Interviewer: The target is a cupin type-2 domain-containing protein from an unclassified Microbacterium.

Target sequence: MTTDSSRLIAAGTRDLEEQNPFREGRIAPAKAMDGPGFKLRHLAFDAGVVMREHSAPVPLLLHVASGRVLLRIDDAEHELLPGAVFYIAPKVPHEVEASEPSRLLLTLIG

Starting antibody Fv, with heavy (HC) and light (LC) chains each numbered sequentially: VH: DVQLQESGPSLVKPSQTLSLTCSVTGDSTSDGEWSWIRKFPGNRLEYMGYVIIFNITKYNPSLKSRISITRDTSKNQYYLDLNSVTTEDTATYYCANEDGEYWGQGTLVTVSA VL: DIVLTQSPATLSVTPGNSVSLSCRASQSVKNYLHWYQQKSHESPRLLIKFASTLLSGIPSRFSGSGSGTDFTLSINSVETEDFGMYFCQQDQGAIDTFGGGTKLEIK

Co-folded model of the target and the binder:
Amino acid sequence: MTTDSSRLIAAGTRDLEEQNPFREGRIAPAKAMDGPGFKLRHLAFDAGVVMREHSAPVPLLLHVASGRVLLRIDDAEHELLPGAVFYIAPKVPHEVEASEPSRLLLTLIG
Amino acid sequence: DVQLQESGPSLVKPSQTLSLTCSVTGDSTSDGEWSWIRKFPGNRLEYMGYVIIFNITKYNPSLKSRISITRDTSKNQYYLDLNSVTTEDTATYYCANEDGEYWGQGTLVTVSA
Amino acid sequence: DIVLTQSPATLSVTPGNSVSLSCRASQSVKNYLHWYQQKSHESPRLLIKFASTLLSGIPSRFSGSGSGTDFTLSINSVETEDFGMYFCQQDQGAIDTFGGGTKLEIK
């Protein structure tokens, strides 16, 4: 007999920093949660780091928790600030560049 | 739980490409961090690079453009290609997971004419 | 690259005695310093992560300390199964690096 339970993943950006500190010159990945029908991932970008063009096979919600990133998608460039939310359709190529140390929360659906 | 196993040739000639496979069971290679490390004669370890979600890679600058790490999630495998090898690339090659808790057994690759 | 310097290169010890192994980083790695053991013909085995956190299943005679640039692995009452190579590794910098290792051998 098993019940699902709610849980706190992070109360704010200070918790995110403690859970996944920035690493010099790279993207630091962390599994924030594997849930029913979704995966939540925390990517910590050092300043100037670029996640080169890629796509996901599933729908993706990109949240900016802190910092500043440039999202390049569909031949457009979007500056995303803390609190930004962007929906990316499956298999759509995109690129993310952090102009300063930045934290993204990615929800992969499905 | 998680198991990793390297496979590939044990002998490669200079100037050829060294190609290795890491087969993973007990976890998915679709996310997380999947690494290649090598140990030279004389017990020196070198971190070669990794692949994470979305096929994002990071490589040791000492390997420049010679290295490529890729994966095939349908086979739950990831791969190392090291181009233009020399005898100095002779080493035991390991695959490992993100926190270094699980390593393959290692495979010795000798680069010799 | 962050250089990790391990000393001594070789440490001879009689079983039952205690030892300390040093790892010094060329710049701060905070607590992102990990310790591995590698016995002959085996893969590296993670002993301690984040300078002082002992992995499950590792004997309590192993402990780690330090932060920033100076780190120590201590083995209380060395046992015959402890002989082998010990490596420190950092993952704070742009790319992971390993120390040159300390060989722990029977005196």

All structures and binding effects here are computed, not measured.

Round one is HC Asp27→Gly + HC Asp31→Asn + HC Tyr50→Leu + LC Ala94→Phe. What do the old residues touch?

Designer: HC Asp31, in CDR-H1, forms salt bridges with target Lys31, Lys39 and Arg41. HC Asp27 grazes target Lys31, HC Tyr50 grazes target Arg26 and Ile27, and LC Ala94 contacts target Glu24 and Arg26. Predicted binding is weaker, with no reliable pose. Removing acids beside a basic patch may contribute.

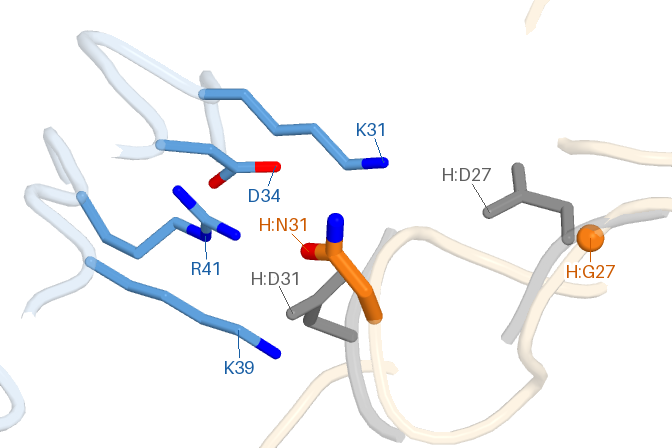
HC Asp31→Asn and HC Asp27→Gly on the earlier pose near target Lys31, Lys39 and Arg41, with old side chains gray, new ones orange and target residues blue. Dashes in these pictures mark polar contacts in a single prediction; the text goes by what most predictions agree on, which may be fewer bonds.

Interviewer: What about HC Asp31→Glu + HC Tyr50→Thr + HC Ile53→Phe + LC Tyr32→Phe?

Designer: Besides the two positions just described, HC Ile53 rests on target Leu43 and Leu108, and LC Tyr32 on target Pro21. The variant comes out behind in the prediction, again without a dependable pose. Keeping the negative charge does not rescue this combination.

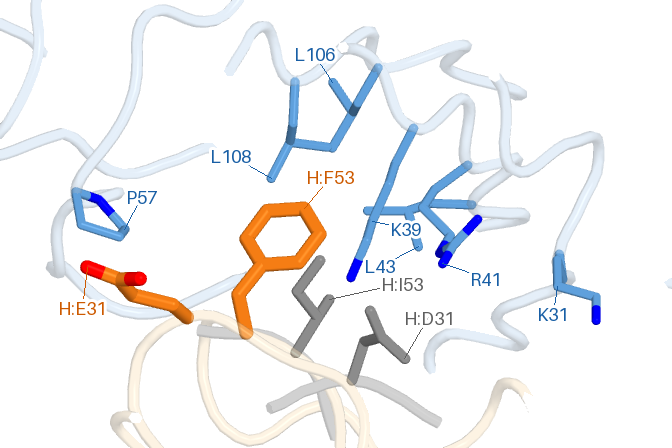
HC Ile53→Phe and HC Asp31→Glu near target Lys39, Arg41, Leu43 and Leu108.

Interviewer: And HC Ser30→Asn + HC Asp31→Gln + LC Gly93→Leu + LC Ile95→Leu?

Designer: HC Ser30 brushes target Lys39, beside the HC Asp31 salt bridges. In CDR-L3, Gly93 makes a backbone hydrogen bond to target Arg26, which LC Ile95 skims. This is expected to reduce affinity greatly, and the pose is uncertain. All three variants replace HC Asp31, suggesting it matters, though none isolates it.

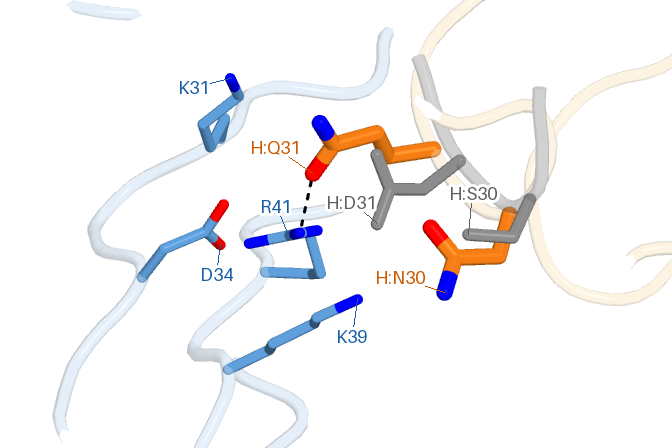
HC Asp31→Gln and HC Ser30→Asn near target Lys31, Lys39 and Arg41.

Interviewer: What happens with HC Ile56→Gln + LC Phe50→Leu?

Designer: HC Ile56, in CDR-H2, leans on target Met51, while LC Phe50 has no stable contact. Predicted binding is much stronger, and this becomes the working design. HC Gln56 keeps Met51 and hydrogen-bonds to the target Arg52 backbone, while HC Asn55 and Thr57 also bond to Arg52. LC Leu50 makes no lasting contact, so the new polar network is the likelier cause.

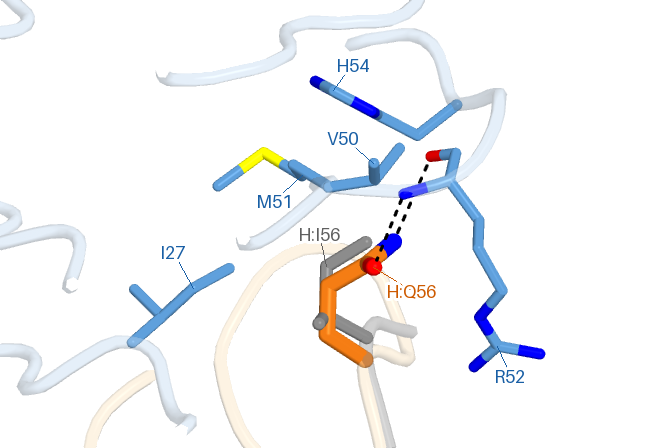
HC Ile56→Gln near target Met51 and Arg52.

Interviewer: How does LC Gln92→Tyr + LC Gly93→Ser fare?

Designer: LC Gln92 pairs backbone to backbone with target Glu24, and LC Gly93 bonds to target Arg26. The pair is predicted to boost binding and is kept. LC Tyr92 retains the pairing and lies against Glu24, which LC Ser93 just reaches. Arg26 gains a salt bridge from HC Glu33 and a hydrogen bond from HC Tyr50, which may explain the benefit.

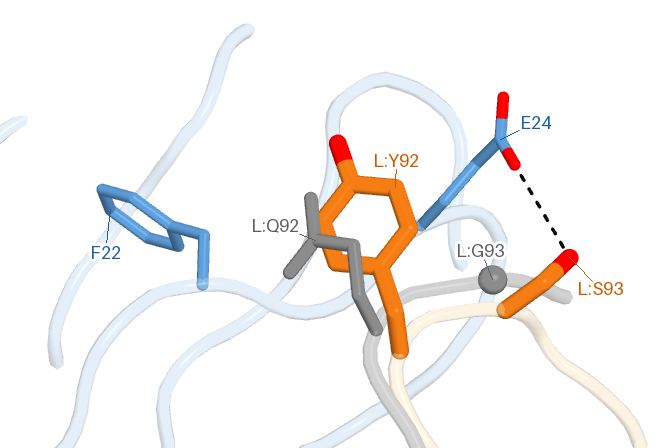
LC Gln92→Tyr and LC Gly93→Ser near target Phe22 and Glu24.

Interviewer: Next is HC Gln56→Tyr + HC Lys58→Asn + HC Glu98→Tyr + LC Tyr32→Val.

Designer: HC Gln56 holds target Met51 and Arg52, and HC Lys58 bonds to the target Gly25 backbone. HC Glu98, in CDR-H3, pairs with target Arg23, and LC Tyr32 covers target Pro21. The result is superior by the score and carries forward.

The pose shifts. HC Tyr56 contacts target Ile27 and Met51 and bonds to the Ile27 backbone. HC Asn58 meets target Arg26, HC Tyr98 target Pro29, and LC Val32 target Pro21 and Arg23. Rings covering nonpolar surface plausibly outweigh the lost salt bridges.

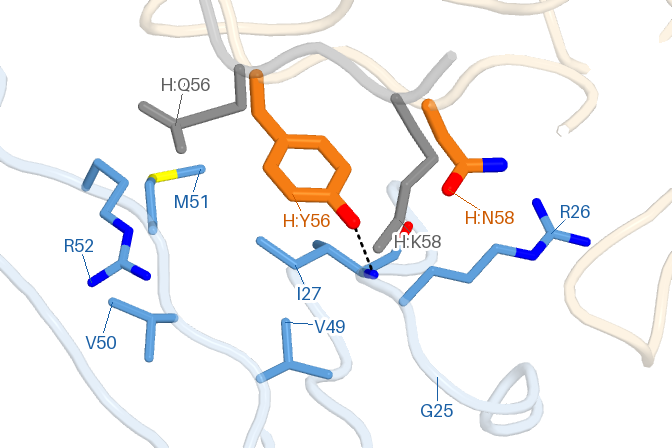
HC Gln56→Tyr and HC Lys58→Asn near target Arg26, Ile27 and Met51.

Interviewer: What of HC Tyr98→Glu + LC Val32→Lys?

Designer: These residues cover target Pro29 and the target Pro21 and Arg23 pair, respectively. The variant comes out far behind in the prediction. HC Glu98 scarcely reaches Pro29, and LC Lys32 brings positive charge near Arg23. Lost packing and repulsion probably both count.

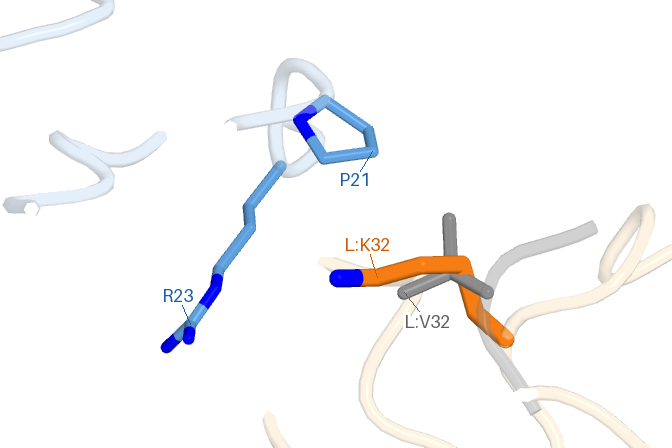
LC Val32→Lys near target Pro21 and Arg23.

Interviewer: And HC Ser28→Met + HC Phe54→Asn?

Designer: HC Ser28 skims target Lys39. HC Phe54 fills a pocket of target Met51, His54, Ser55, Ala56, Leu60 and Leu106. The change is predicted to diminish binding. HC Met28 stays peripheral, while HC Asn54 touches only target His54, so a small polar group probably leaves this largely hydrophobic pocket underfilled.

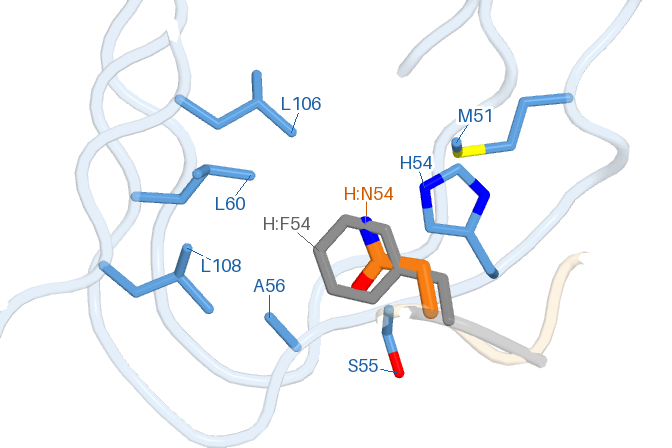
HC Phe54→Asn near target Met51, His54, Leu60 and Leu106.

Interviewer: How about HC Phe54→Trp + LC Ser93→Asn?

Designer: HC Phe54 occupies that pocket, and LC Ser93 now makes a backbone bond to target Arg26. This is inferior by the score. HC Trp54 keeps only target Met51, Leu60 and Leu106, and LC Asn93 trades Arg26 for target Glu24. The pocket may demand a particular shape as well as hydrophobicity.

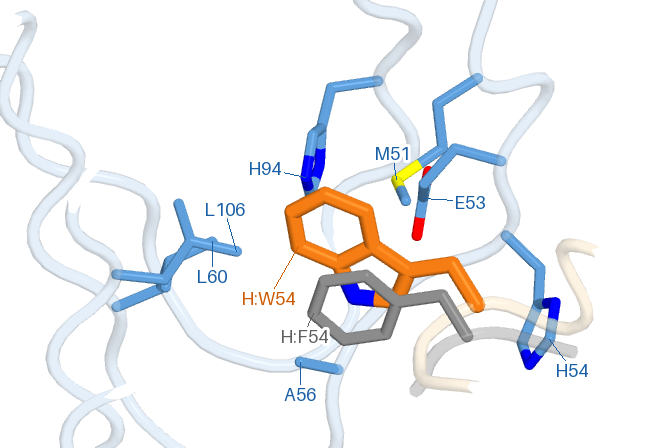
HC Phe54→Trp near target Met51, His54, Leu60 and Leu106.

Interviewer: What does LC Leu50→Phe + LC Asp91→Ser + LC Tyr92→Gln do?

Designer: LC Leu50 now touches target Pro21. LC Asp91 makes backbone bonds to target Arg23 and Arg26, plus a salt bridge with Arg23, and LC Tyr92 lies along target Glu24. The trio is expected to enhance affinity and joins the working design.

LC Phe50 keeps Pro21, and LC Ser91 and Gln92 keep the backbone bonds. Although the salt bridge goes, HC Tyr98 gains a hydrogen bond to Arg23 and HC Tyr50 settles against Arg26, perhaps more than compensating.

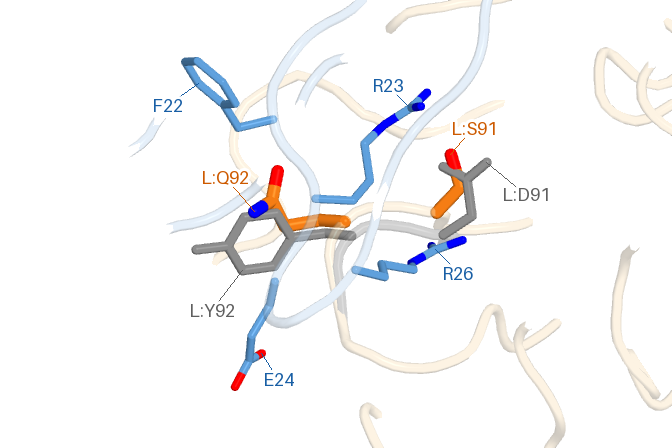
LC Tyr92→Gln and LC Asp91→Ser near target Arg23, Glu24 and Arg26.

Interviewer: Consider HC Glu33→Tyr + HC Ile52→Met + HC Tyr56→Leu + LC Asp96→His.

Designer: HC Glu33 touches target Pro29 and pairs with target Arg41. HC Ile52 spans target Ile27 and Pro29, HC Tyr56 spans target Arg26, Ile27 and Met51, and LC Asp96 pairs with Arg26. Predicted binding is much weaker.

HC Tyr33 spreads over more surface and LC His96 still bonds to Arg26, but both salt bridges vanish. HC Met52 and Leu56 both lose Ile27. The grip on that stretch apparently loosens.

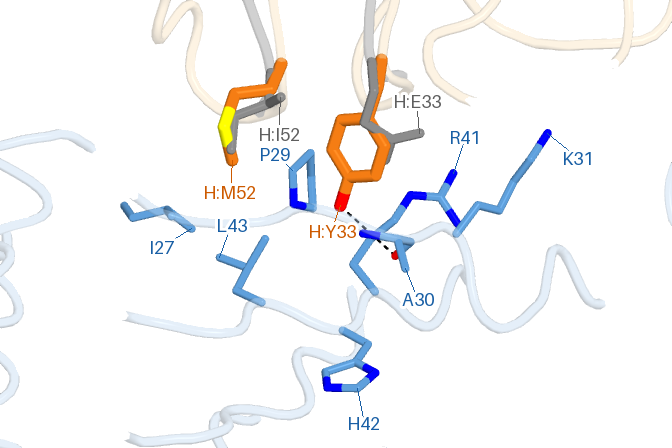
HC Glu33→Tyr and HC Ile52→Met near target Ile27, Pro29 and Arg41.

Interviewer: And HC Tyr56→Phe + HC Tyr98→Glu + LC Val32→Asp + LC Gln92→Glu?

Designer: HC Tyr56 bonds to the target Ile27 backbone, and HC Tyr98 to target Arg23 and Arg26. LC Val32 touches target Pro21, and LC Gln92 pairs with target Glu24. This is far inferior by the score.

The pose moves, and both tyrosines' hydrogen bonds disappear. LC Asp32 loses contact, and LC Glu92 puts like charge beside Glu24. Added acids seem unhelpful here despite the nearby arginines.

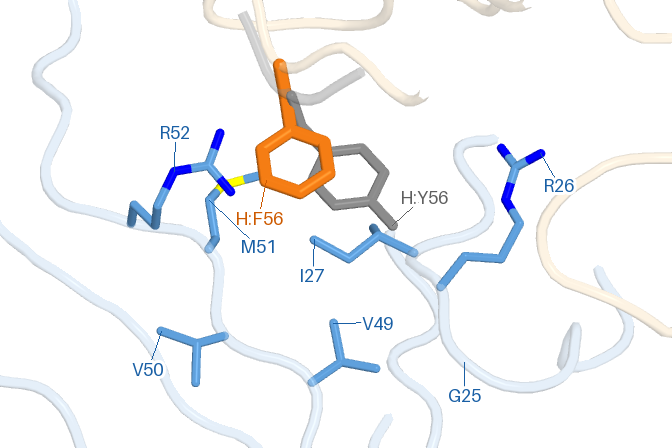
HC Tyr56→Phe near target Arg26, Ile27 and Met51.

Interviewer: What about HC Phe54→Leu + HC Tyr56→Phe + LC Ser91→Tyr?

Designer: The old residues hold the pocket, the target Ile27 backbone, and target Arg23 and Arg26, respectively. The set is predicted to diminish binding sharply. In a different pose, HC Phe56 takes the pocket, HC Leu54 moves to target Arg41 and Leu43, and LC Tyr91 only brushes target Arg52. Filling the pocket seemingly cannot offset losing the other anchors.

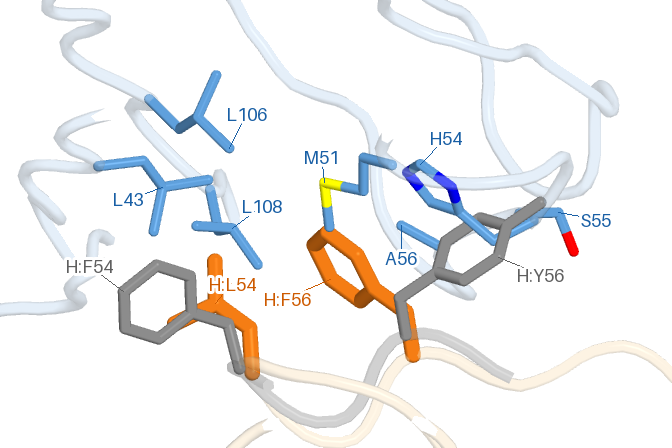
HC Tyr56→Phe and HC Phe54→Leu, with the old binder laid onto the new pose, near target Leu43, Met51 and Leu106.

Interviewer: How does HC Ile53→Leu + HC Tyr98→Gln compare?

Designer: HC Ile53 sits on target Leu43 and Leu108, while HC Tyr98 covers target Pro29 and bonds to target Arg23 and Arg26. The pair is expected to reduce affinity. HC Leu53 contacts target Arg41 instead, which loses its salt bridge with HC Glu33, and HC Gln98 merely grazes Pro29. Either change could be responsible.

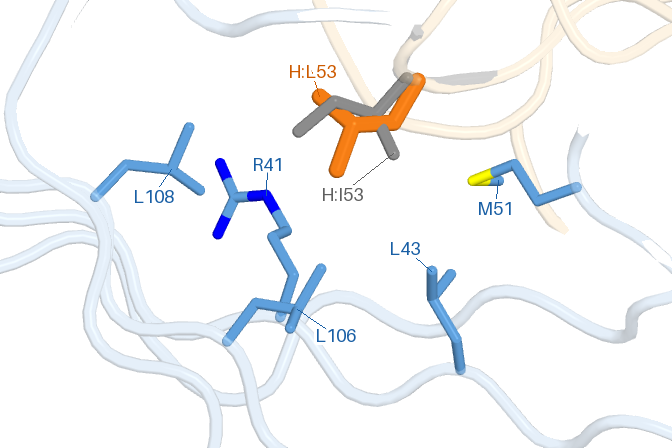
HC Ile53→Leu near target Arg41, Leu43 and Leu108.

Interviewer: And HC Glu33→Tyr + HC Ile52→Met + HC Tyr98→Ile + LC Ser93→Arg?

Designer: HC Glu33 pairs with target Arg41, HC Ile52 covers target Ile27 and Pro29, HC Tyr98 bonds to target Arg23 and Arg26, and LC Ser93 to Arg26. The variant falls far behind in the prediction.

HC Tyr33 bonds to the target Ala30 backbone, HC Met52 reaches target Leu43, and LC Arg93 pairs with target Glu24. But HC Ile98 keeps only Pro29, and HC Tyr50 loses Arg26 and Ile27. The new contacts probably cannot replace that network.

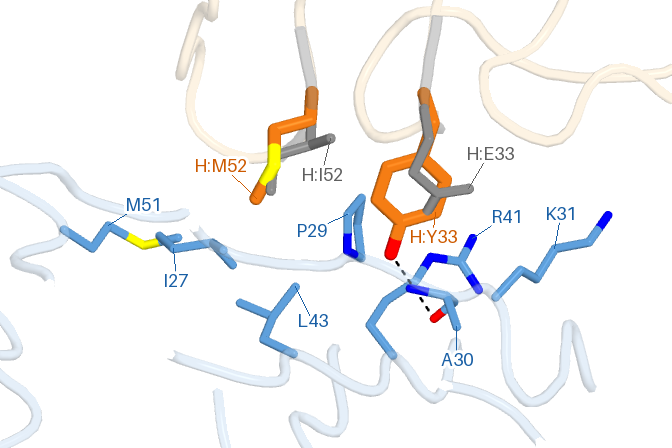
HC Glu33→Tyr and HC Ile52→Met near target Ile27, Pro29, Ala30 and Arg41.

Interviewer: Which design is best overall?

Designer: The one from round ten, with a confidently modelled interface and much stronger predicted binding than the start. It carries HC Ile56→Tyr + HC Lys58→Asn + HC Glu98→Tyr + LC Tyr32→Val + LC Asp91→Ser + LC Gly93→Ser.

Its sequence: VH: DVQLQESGPSLVKPSQTLSLTCSVTGDSTSDGEWSWIRKFPGNRLEYMGYVIIFNYTNYNPSLKSRISITRDTSKNQYYLDLNSVTTEDTATYYCANYDGEYWGQGTLVTVSA VL: DIVLTQSPATLSVTPGNSVSLSCRASQSVKNVLHWYQQKSHESPRLLIKFASTLLSGIPSRFSGSGSGTDFTLSINSVETEDFGMYFCQQSQSAIDTFGGGTKLEIK

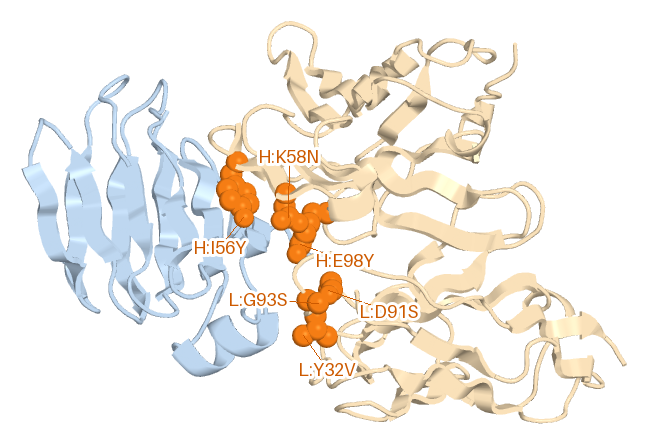
The final complex, with the target pale blue, the binder pale orange and side chains differing from the start as orange spheres.

Interviewer: What does this target want from a binder?

Designer: The predictions favor phenylalanine at HC 54 for the pocket, with isoleucines at HC 52 and 53 on the neighboring nonpolar surface. They favor acids at HC 31 and 33 facing the basic patch around target Arg41, and at LC 96 facing target Arg26. Tyrosines at HC 50, 56 and 98 combine packing with hydrogen bonds along target Arg23 to Pro29. LC 91 to 93 supply backbone bonds, with serines flanking a glutamine, and nonpolar LC 32 and 50 cover target Pro21.

They disfavor resizing HC Phe54, stripping those tyrosines of their hydroxyls, and placing charge at LC 32 or acid beside target Glu24. Since every round combines replacements, each single preference remains an inference.